The target is a DUF1858 domain-containing protein, numbered from the first residue shown: MIKITSETKLSDILKEYPWLKDELVKISPKFKMLKTPIAKVMMRKVDISKMSKISEIDVNTIITKLNELIESHNNEN
The starting design is a nanobody, also numbered sequentially along the chain: QVQLVESGGGLVQPGGSLRLSCAASGFTSPPLRVGWYRQAPGKQRELVARFIFLEGINYADSVKGRFTISGDNAKNTVYLQMNSLKPEDTAVYYCNALAFSPANPNELEDYWGQGTQVTVSS

Computed backbone of the complex, before any changes:
Amino acid sequence: MIKITSETKLSDILKEYPWLKDELVKISPKFKMLKTPIAKVMMRKVDISKMSKISEIDVNTIITKLNELIESHNNEN
Amino acid sequence: QVQLVESGGGLVQPGGSLRLSCAASGFTSPPLRVGWYRQAPGKQRELVARFIFLEGINYADSVKGRFTISGDNAKNTVYLQMNSLKPEDTAVYYCNALAFSPANPNELEDYWGQGTQVTVSS
């Protein structure tokens, strides 16, 4: 289980939690773009701080939502 | 070298339509956020419509159902289709992109066009 910080790259999160793409698509079809080649290239360059800047959602909100999703998945064993 | 050029503004009667274009050049990668803002005299610049990587499209409540943002990647152009125009839509409309800087490739920078005037008056 990695520690997610403002400097964690999106690609590193998806490498550690490969199931996360599929769970995000279930939540909203907008996340289907995560499976595209362009998104894969972009995710190597975008960390949480950059995601916060582009979305205007604060870093802590993004990290909290990600950790909640990961913990929920882990509790299902 | 990065350039955003808006076009398509003008004078239109209430209930009319306009389509704005934003031609982009000089970017080394696709923008992570691109869209339209507007500023009326004496008011602060406000969001109209934008696309955000992974999040999708956001519209201001005042334009939902009337305005549509779209893009043509082959032409590096972003559009704003404005229908059912009202006098309160009168403003200078700006194209904005948030993208990795060609000069500093790990940094995101905001890029702005010069703006195009939209006037809705009977």
């Amino acid at each position: 289980m990695i520690k997610i910080t403002s400097e964690t790259k999106l690609s590193d999160i998806l490498k550690e939690y490969p199931w996360l793409k599929d769970e995000l698509v279930k939540i909203s079809p907008k996340f289907k773009m995560l499976k595209t080649p362009i998104a894969k290239v972009m995710m190597r360059k975008v960390d949480i701080s950059k995601m916060s800047k582009i979305s205007e959602i604060d870093v802590n909100t993004i990290i909290t939502k990600l950790n909640e999703l990961i913990e929920s998945h882990n509790n299902e064993n | 070298q990065v350039q955003l050029v808006e076009s398509g503004g003008g004078l239109v009667q209430p209930g009319g339509s306009l389509r704005l274009s934003c031609a982009a050049s000089g970017f080394t990668s696709p923008p992570l956020r691109v869209g339209w803002y507007r500023q009326a005299p004496g008011k602060q610049r406000e969001l109209v419509a934008r696309f955000i990587f992974l999040e999708g499209i956001n519209y201001a409540d005042s334009v939902k159902g009337r305005f549509t943002i779209s893009g043509d990647n082959a032409k590096n152009t972003v559009y704003l289709q404005m229908n059912s125009l009202k006098p309160e839509d009168t403003a200078v409309y700006y194209c904005n992109a948030l993208a990795f800087s060609p000069a500093n490739p790990n940094e995101l920078e905001d890029y702005w066009g010069q703006g195009t005037q939209v006037t809705v008056s009977s």
The verdicts on binding below rest on scoring the interfaces of predicted structures, so structures and outcomes alike are computed, not measured.

Take the starting design as the first reference. In its CDR3 loop, F100 lies against the target's K45, V46 and K50, covering V46 and the carbon chains of two lysines. What should happen if the mutation F100S puts a small, polar side chain there? The modelled interaction gets much weaker, and the reference stays as it is. The model no longer places S100 reliably, so its new contacts can't be read. A likely reason is that serine is too small and too polar to replace the greasy surface of phenylalanine.

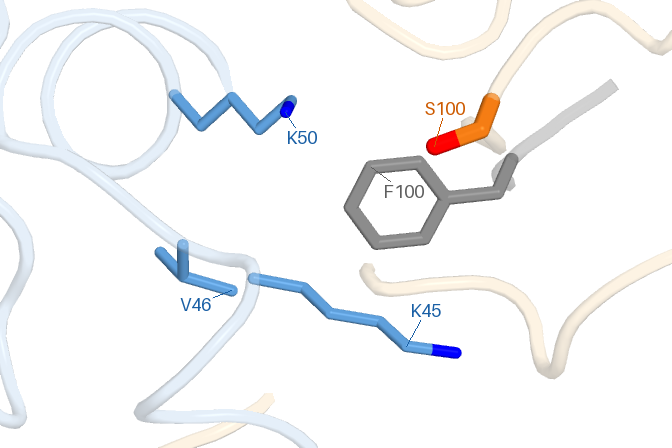
Close-up of F100S, with the old side chain in gray, the new one in orange and the target's K45, V46 and K50 in blue. These views use one predicted model apiece and draw its polar contacts as dashes; the text goes by what most predictions agree on, which may be fewer bonds.

Now move to CDR2, where F53 of the binder packs against the target's M33, A39, M42 and I54, a thoroughly hydrophobic group. Leucine is hydrophobic too. Is F53L a safe swap? The predicted effect is negative, plainly so, and F53 stays. The position of L53 is too uncertain in the model to list its contacts. Leucine is smaller than phenylalanine and has no aromatic ring, so it may simply fill less of this pocket.

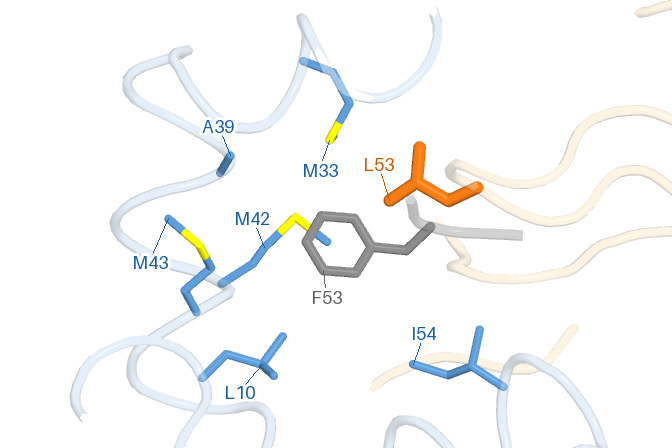
Close-up of F53L, with the target's L10, M33, A39, M42, M43 and I54.

One residue earlier in CDR2, I52 rests on the target's I54 and S55. If hydrophobic contact is useful here, would a larger hydrophobic side chain, as in I52F, give more of it? In the prediction it does not: the interaction gets weaker by a clear margin, and the reference keeps I52. No trustworthy placement emerges for F52. The extra bulk of phenylalanine may not fit where isoleucine did.

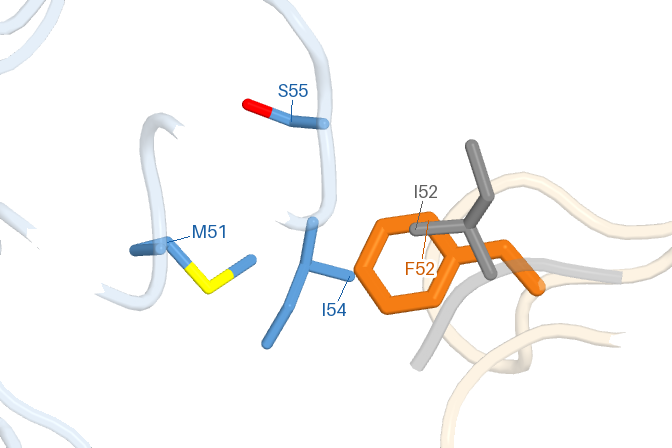
Close-up of I52F, with the target's M51, I54 and S55.

The next candidate carries two mutations, F53Y + L108W. F53 makes the CDR2 contacts with M33, A39, M42 and I54 already described. L108, in CDR3, packs on the target's K50 and K53 and also forms a backbone hydrogen bond to K53. Can both positions accept these larger aromatic residues? The predicted effect is strongly negative, so neither mutation is carried forward. Neither Y53 nor W108 settles into a dependable position. Tyrosine brings a polar hydroxyl and tryptophan a good deal of bulk, and either could be at fault; the pair can't tell us which.

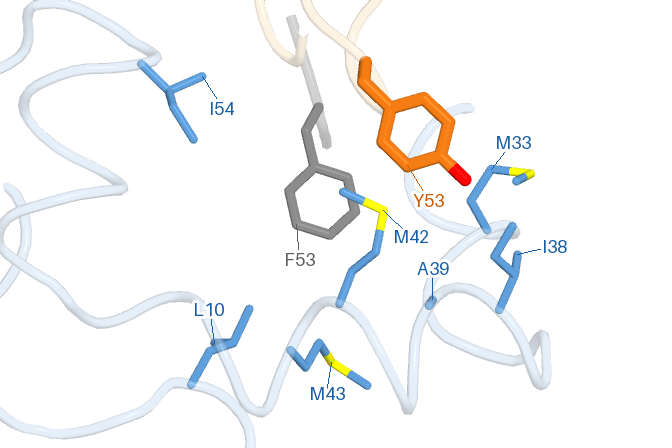
Close-up of F53Y, with the target's L10, M33, I38, A39, M42, M43 and I54.

Back at position 100, F100 still covers the target's K45, V46 and K50. Asparagine is polar, like serine, but longer and with an amide group. Does F100N fare any differently from F100S? It does: the modelled interaction is about as strong as before, neither gain nor loss, and the reference keeps F100. N100 gives up the packing but hydrogen-bonds to the target's K50, which may compensate for it. Other contacts shift as well. E55 of the binder pairs with the target's K30 in a salt bridge, while R33 loses its hydrogen bond to the backbone of K53.

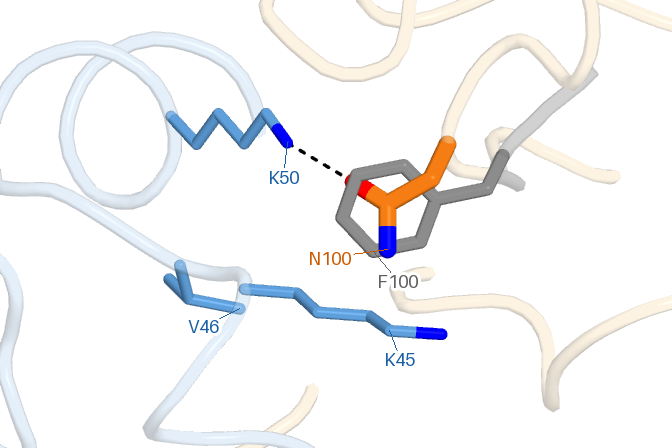
Close-up of F100N, with the target's K45, V46 and K50.

What about residues that don't touch the target at all? V34 in CDR1 and N58 in CDR2 have no steady contact with it. Should V34I + N58D matter? The predicted effect is positive, and both mutations join the reference. Yet I34 and D58 make no steady contact either. Nearby, E55 now packs on the target's S55, while N106 and L108 lose their backbone hydrogen bonds to K50 and K53. The contacts don't explain the gain, and since the two mutations came together, neither can be credited alone.

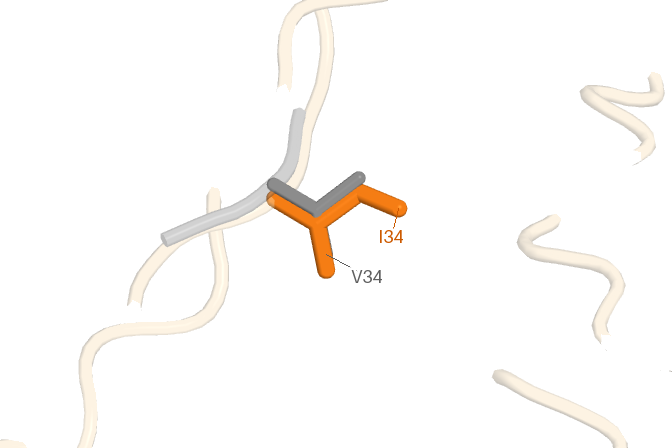
Close-up of V34I, where no target residue is close enough to be drawn.

In the new reference, L54 of CDR2 packs on the target's M33, L34 and M51, and L108 of CDR3 packs on K50. Consider L54G + L108M: one mutation removes a side chain, the other swaps in a flexible hydrophobic one. How much is lost? A great deal, according to the model, and the reference is unchanged. G54 has no steady contact with the target, although M108 reaches K50, K53 and I54. Glycine has no side chain to fill the space between M33, L34 and M51, a plausible cause, but the pairing leaves the share of each mutation open.

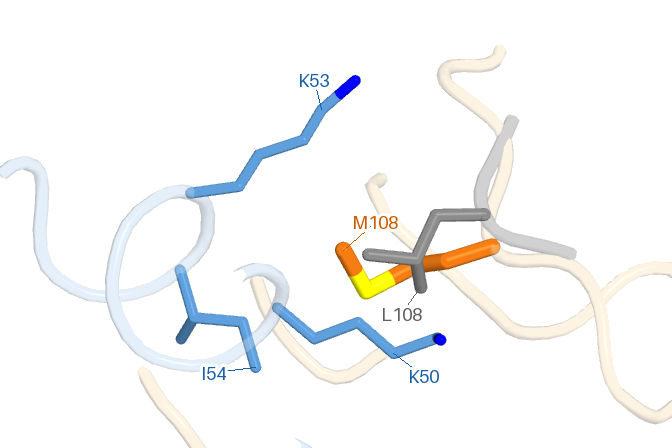
Close-up of L108M, with the target's K50, K53 and I54.

Stay in CDR3, where N106 only grazes the target's K50 and L108 packs on that same lysine. Would N106G + L108I disturb this corner? Hardly: the predicted strength is essentially unchanged, and the reference stands. G106 forms a backbone hydrogen bond to K50, and I108 packs on K50 much as leucine did. Isoleucine and leucine are alike in size and greasiness, which fits the flat result.

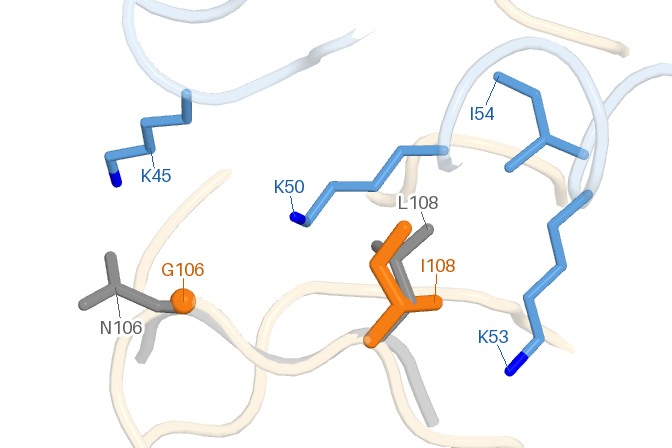
Close-up of L108I and N106G, with the target's K45, K50, K53 and I54.

CDR1 offers two neighbours with different jobs. L32 packs on the target's M42, V46 and I54. R33 hydrogen-bonds to the backbone of K53 and I54 and forms a salt bridge with E56. What becomes of the interface with L32I + R33W? The modelled interaction gets far weaker, and neither mutation is kept. The positions of I32 and W33 can't be relied on. Tryptophan carries no charge to pair with the target's E56, which may be a large part of the loss, though L32I could contribute too.

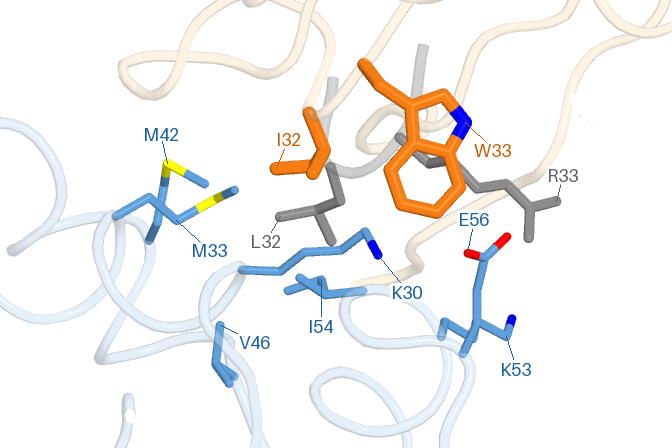
Close-up of R33W and L32I, with the target's K30, M33, M42, V46, K53, I54 and E56.

Also in CDR1, P30 packs on the target's I38. Leucine is more flexible and equally nonpolar. Does P30L improve that contact? There is no real change in the prediction, so P30 remains. L30 packs on the same I38, and one hydrophobic contact seems to have stood in for another.

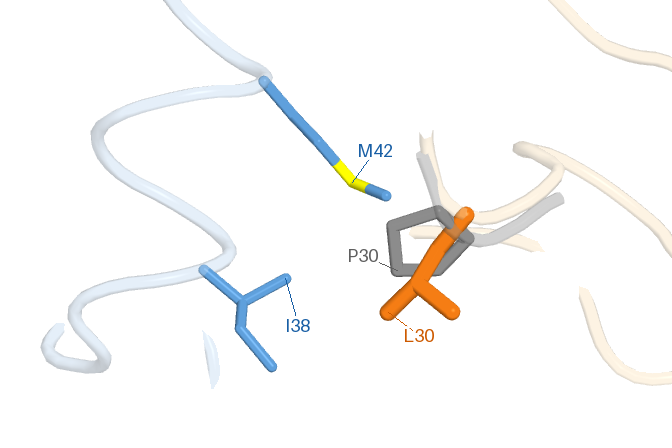
Close-up of P30L, with the target's I38 and M42.

At the start of CDR2, the positively charged R50 forms a salt bridge with the target's negatively charged E56. What if its charge is reversed, with R50D? The predicted effect is severe and negative, and R50 stays. The model gives no reliable new position for D50. The chemistry is easier to read than the pose: aspartate and E56 are both negative, so an attraction is probably replaced by repulsion.

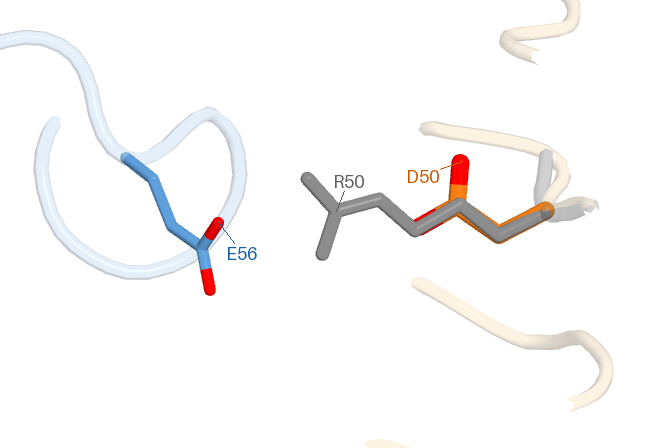
Close-up of R50D, the variant laid onto the earlier design's pose, with the target's E56.

F100S has been seen before, but the reference has since gained V34I and N58D. F100 still packs on K45, V46 and K50 of the target. Does the new background make serine acceptable? It doesn't: the modelled interaction is again much weaker, and F100 is retained. This time the new contacts are visible, and S100 scarcely meets K50. L108 gains packing on K53 and a backbone hydrogen bond to it, apparently not enough to make up for the lost hydrophobic surface.

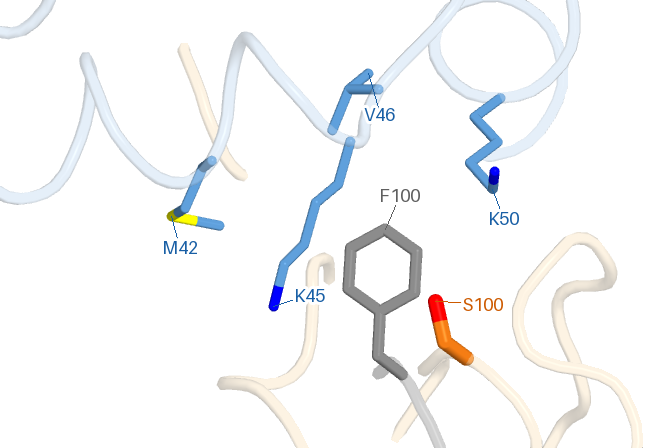
Close-up of F100S in the updated reference, with the target's M42, K45, V46 and K50.

L54 has so far been changed only alongside L108. Tested alone, what does L54A do, given that L54 packs on the target's M33, L34 and M51? The model predicts clearly weaker binding, and the reference keeps its leucine. A54 makes no steady contact with the target, although L108 now also packs on I54. Alanine is nonpolar but short, so it is probably too small to reach what leucine touched.

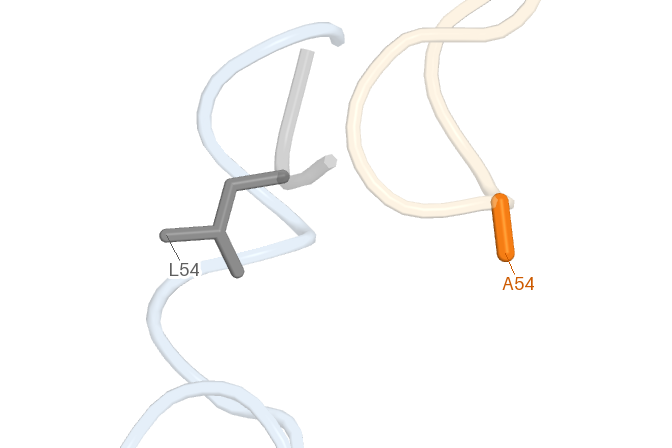
Close-up of L54A, the old binder laid onto the new pose, where no target residue is close enough to be drawn.

L108 can be isolated in the same way. In the reference it packs on the target's K50. Could the broader, aromatic side chain of L108F cover more of that lysine? The predicted effect is negative, and large, so L108 is kept. F108 has no dependable placement in the model. Since isoleucine, close to leucine in size, was tolerated here alongside N106G, the added bulk of the ring is a reasonable suspect.

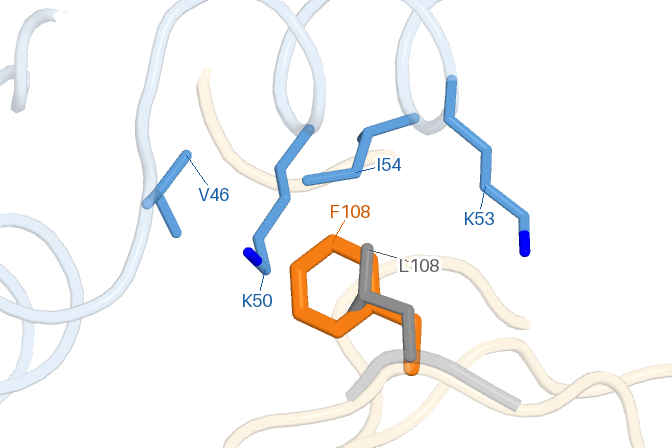
Close-up of L108F, with the target's V46, K50, K53 and I54.

Asparagine at position 100 held its ground in the starting design. Glutamine has the same amide on a longer chain. With F100 still packed on the target's K45, V46 and K50, does F100Q do as well? Far from it: the modelled interaction weakens greatly, and the reference doesn't move. Q100 packs on K50 but loses K45 and V46, and no hydrogen bond to K50 appears as it did for N100. The hydrophobic contact may thus be lost with nothing to replace it.

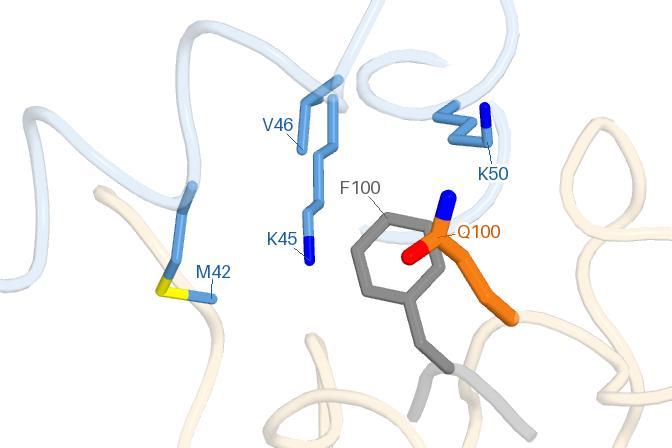
Close-up of F100Q, with the target's M42, K45, V46 and K50.

E55, in CDR2, makes a backbone hydrogen bond to the target's K30 and packs on S55. E55G takes away the whole side chain, including a negative charge near a lysine. Is that a loss? The model says the opposite: binding is predicted to be stronger, and E55G enters the reference. G55 has only slight contact with K30. Elsewhere L108 gains packing on I54 as F53 loses it. These contacts don't account for the improvement.

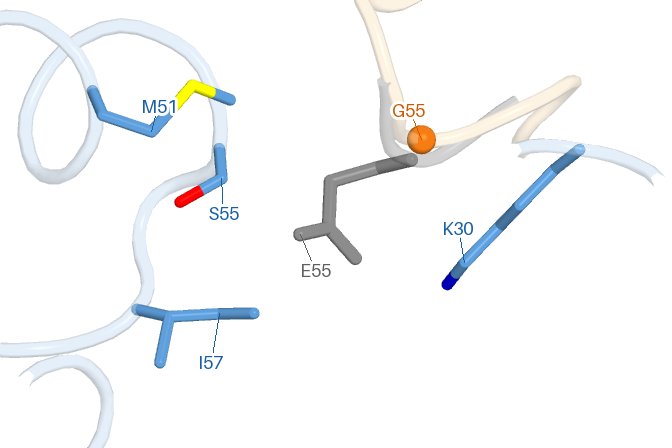
Close-up of E55G, with the target's K30, M51, S55 and I57.

If small and polar residues struggle at position 100, what about a larger aromatic? F100 packs on the target's K45, V46 and K50, and F100W would offer even more surface. Yet the interaction is predicted to weaken, plainly though not drastically, and F100 stays. W100 packs on K45 and K50 but not V46, and L32 also loses its contact with V46. Tryptophan may be too big to sit as phenylalanine does.

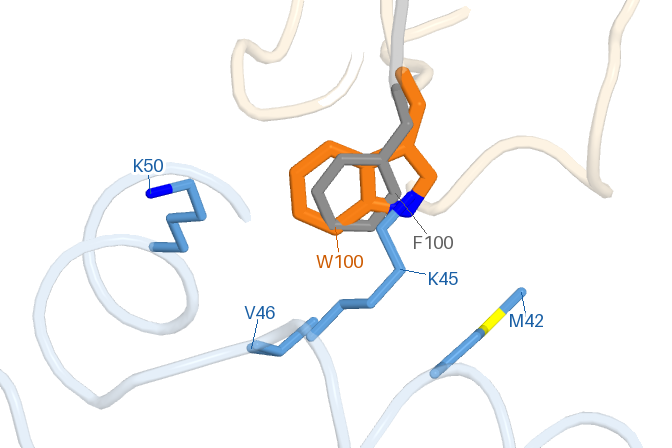
Close-up of F100W, with the target's M42, K45, V46 and K50.

L32 in CDR1 packs on the target's M42, V46 and I54, all hydrophobic. What would you expect of L32K, which places a positive charge there? The predicted effect is positive, and L32K is carried forward. K32 still packs on M42 and I54, loses V46, and gains a hydrogen bond to the backbone of M42. Lysine has a long carbon chain with a charged end, so it can plausibly keep greasy contact while adding a polar one.

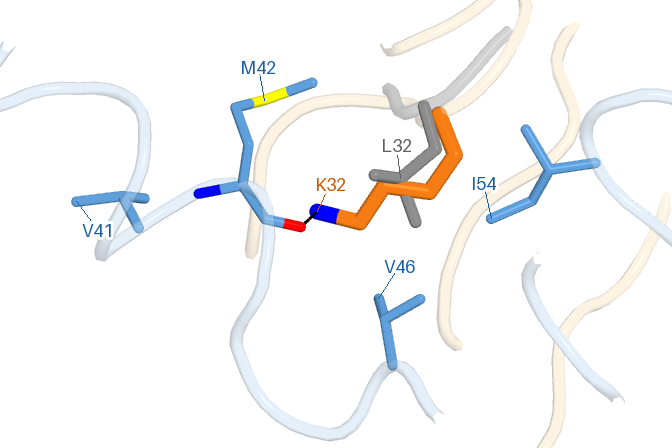
Close-up of L32K, with the target's V41, M42, V46 and I54.

In the updated reference, L54 packs on the target's F31, M33, L34 and M51. Tyrosine could bring an aromatic ring to the same group. Does L54Y suit it? The modelled interaction gets much weaker, and L54 is kept. Y54 still packs on F31, M33 and M51 and adds K30, but loses L34, and I52 loses its packing on I54. Tyrosine's larger size and polar hydroxyl may suit this greasy spot poorly.

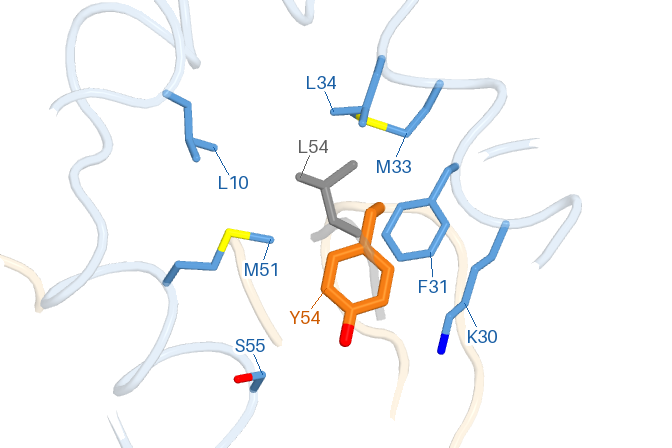
Close-up of L54Y, with the target's L10, K30, F31, M33, L34, M51 and S55.

The overall best is therefore the reference that carries V34I, N58D, E55G and L32K, and its binding is predicted to be far stronger than that of the starting design: QVQLVESGGGLVQPGGSLRLSCAASGFTSPPKRIGWYRQAPGKQRELVARFIFLGGIDYADSVKGRFTISGDNAKNTVYLQMNSLKPEDTAVYYCNALAFSPANPNELEDYWGQGTQVTVSS

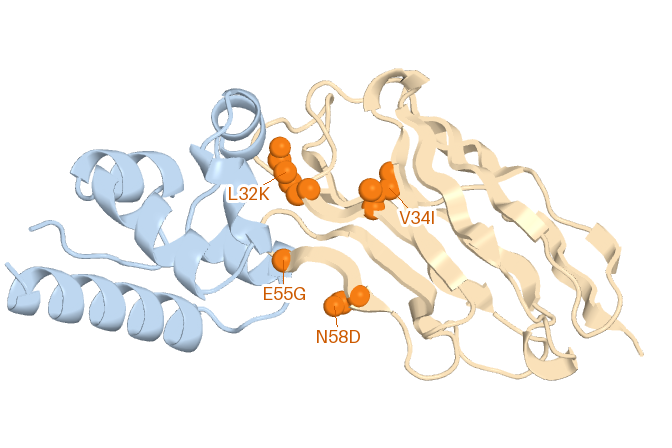
The whole final complex, with the target in pale blue, the binder in pale orange and the side chains that differ from the start as orange spheres.

What, then, does this target want from a binder? The predictions favor two positive charges facing its E56, from R50 and R33. Reversing the charge at R50 is very costly in the model; the case for R33 is less certain, because it was changed only together with L32.

Between these charges and around them, the predictions favor hydrophobic side chains of the right size. F53 serves the pocket around M33 and M42, where leucine does worse. I52 meets I54, and phenylalanine does worse. L54 fits among F31, M33, L34 and M51: alanine appears too small, and tyrosine fares badly. L108 lies over K50, K53 and I54, where phenylalanine is harmful but isoleucine, tested with N106G, is tolerated. F100 covers K45, V46 and K50 better than serine, glutamine or tryptophan; asparagine matched it once, in the starting design, with a hydrogen bond to K50.

Position 32 favors a long side chain that can both pack and hydrogen-bond, as lysine does against M42. Position 55 favors glycine over glutamate, for reasons the contacts leave unclear. V34I + N58D helps as a pair, also without a visible cause.

What the predictions advise against is a negative charge facing E56, small or polar replacements in the greasy contacts unless they gain a new partner, and the assumption that a bigger side chain always packs better.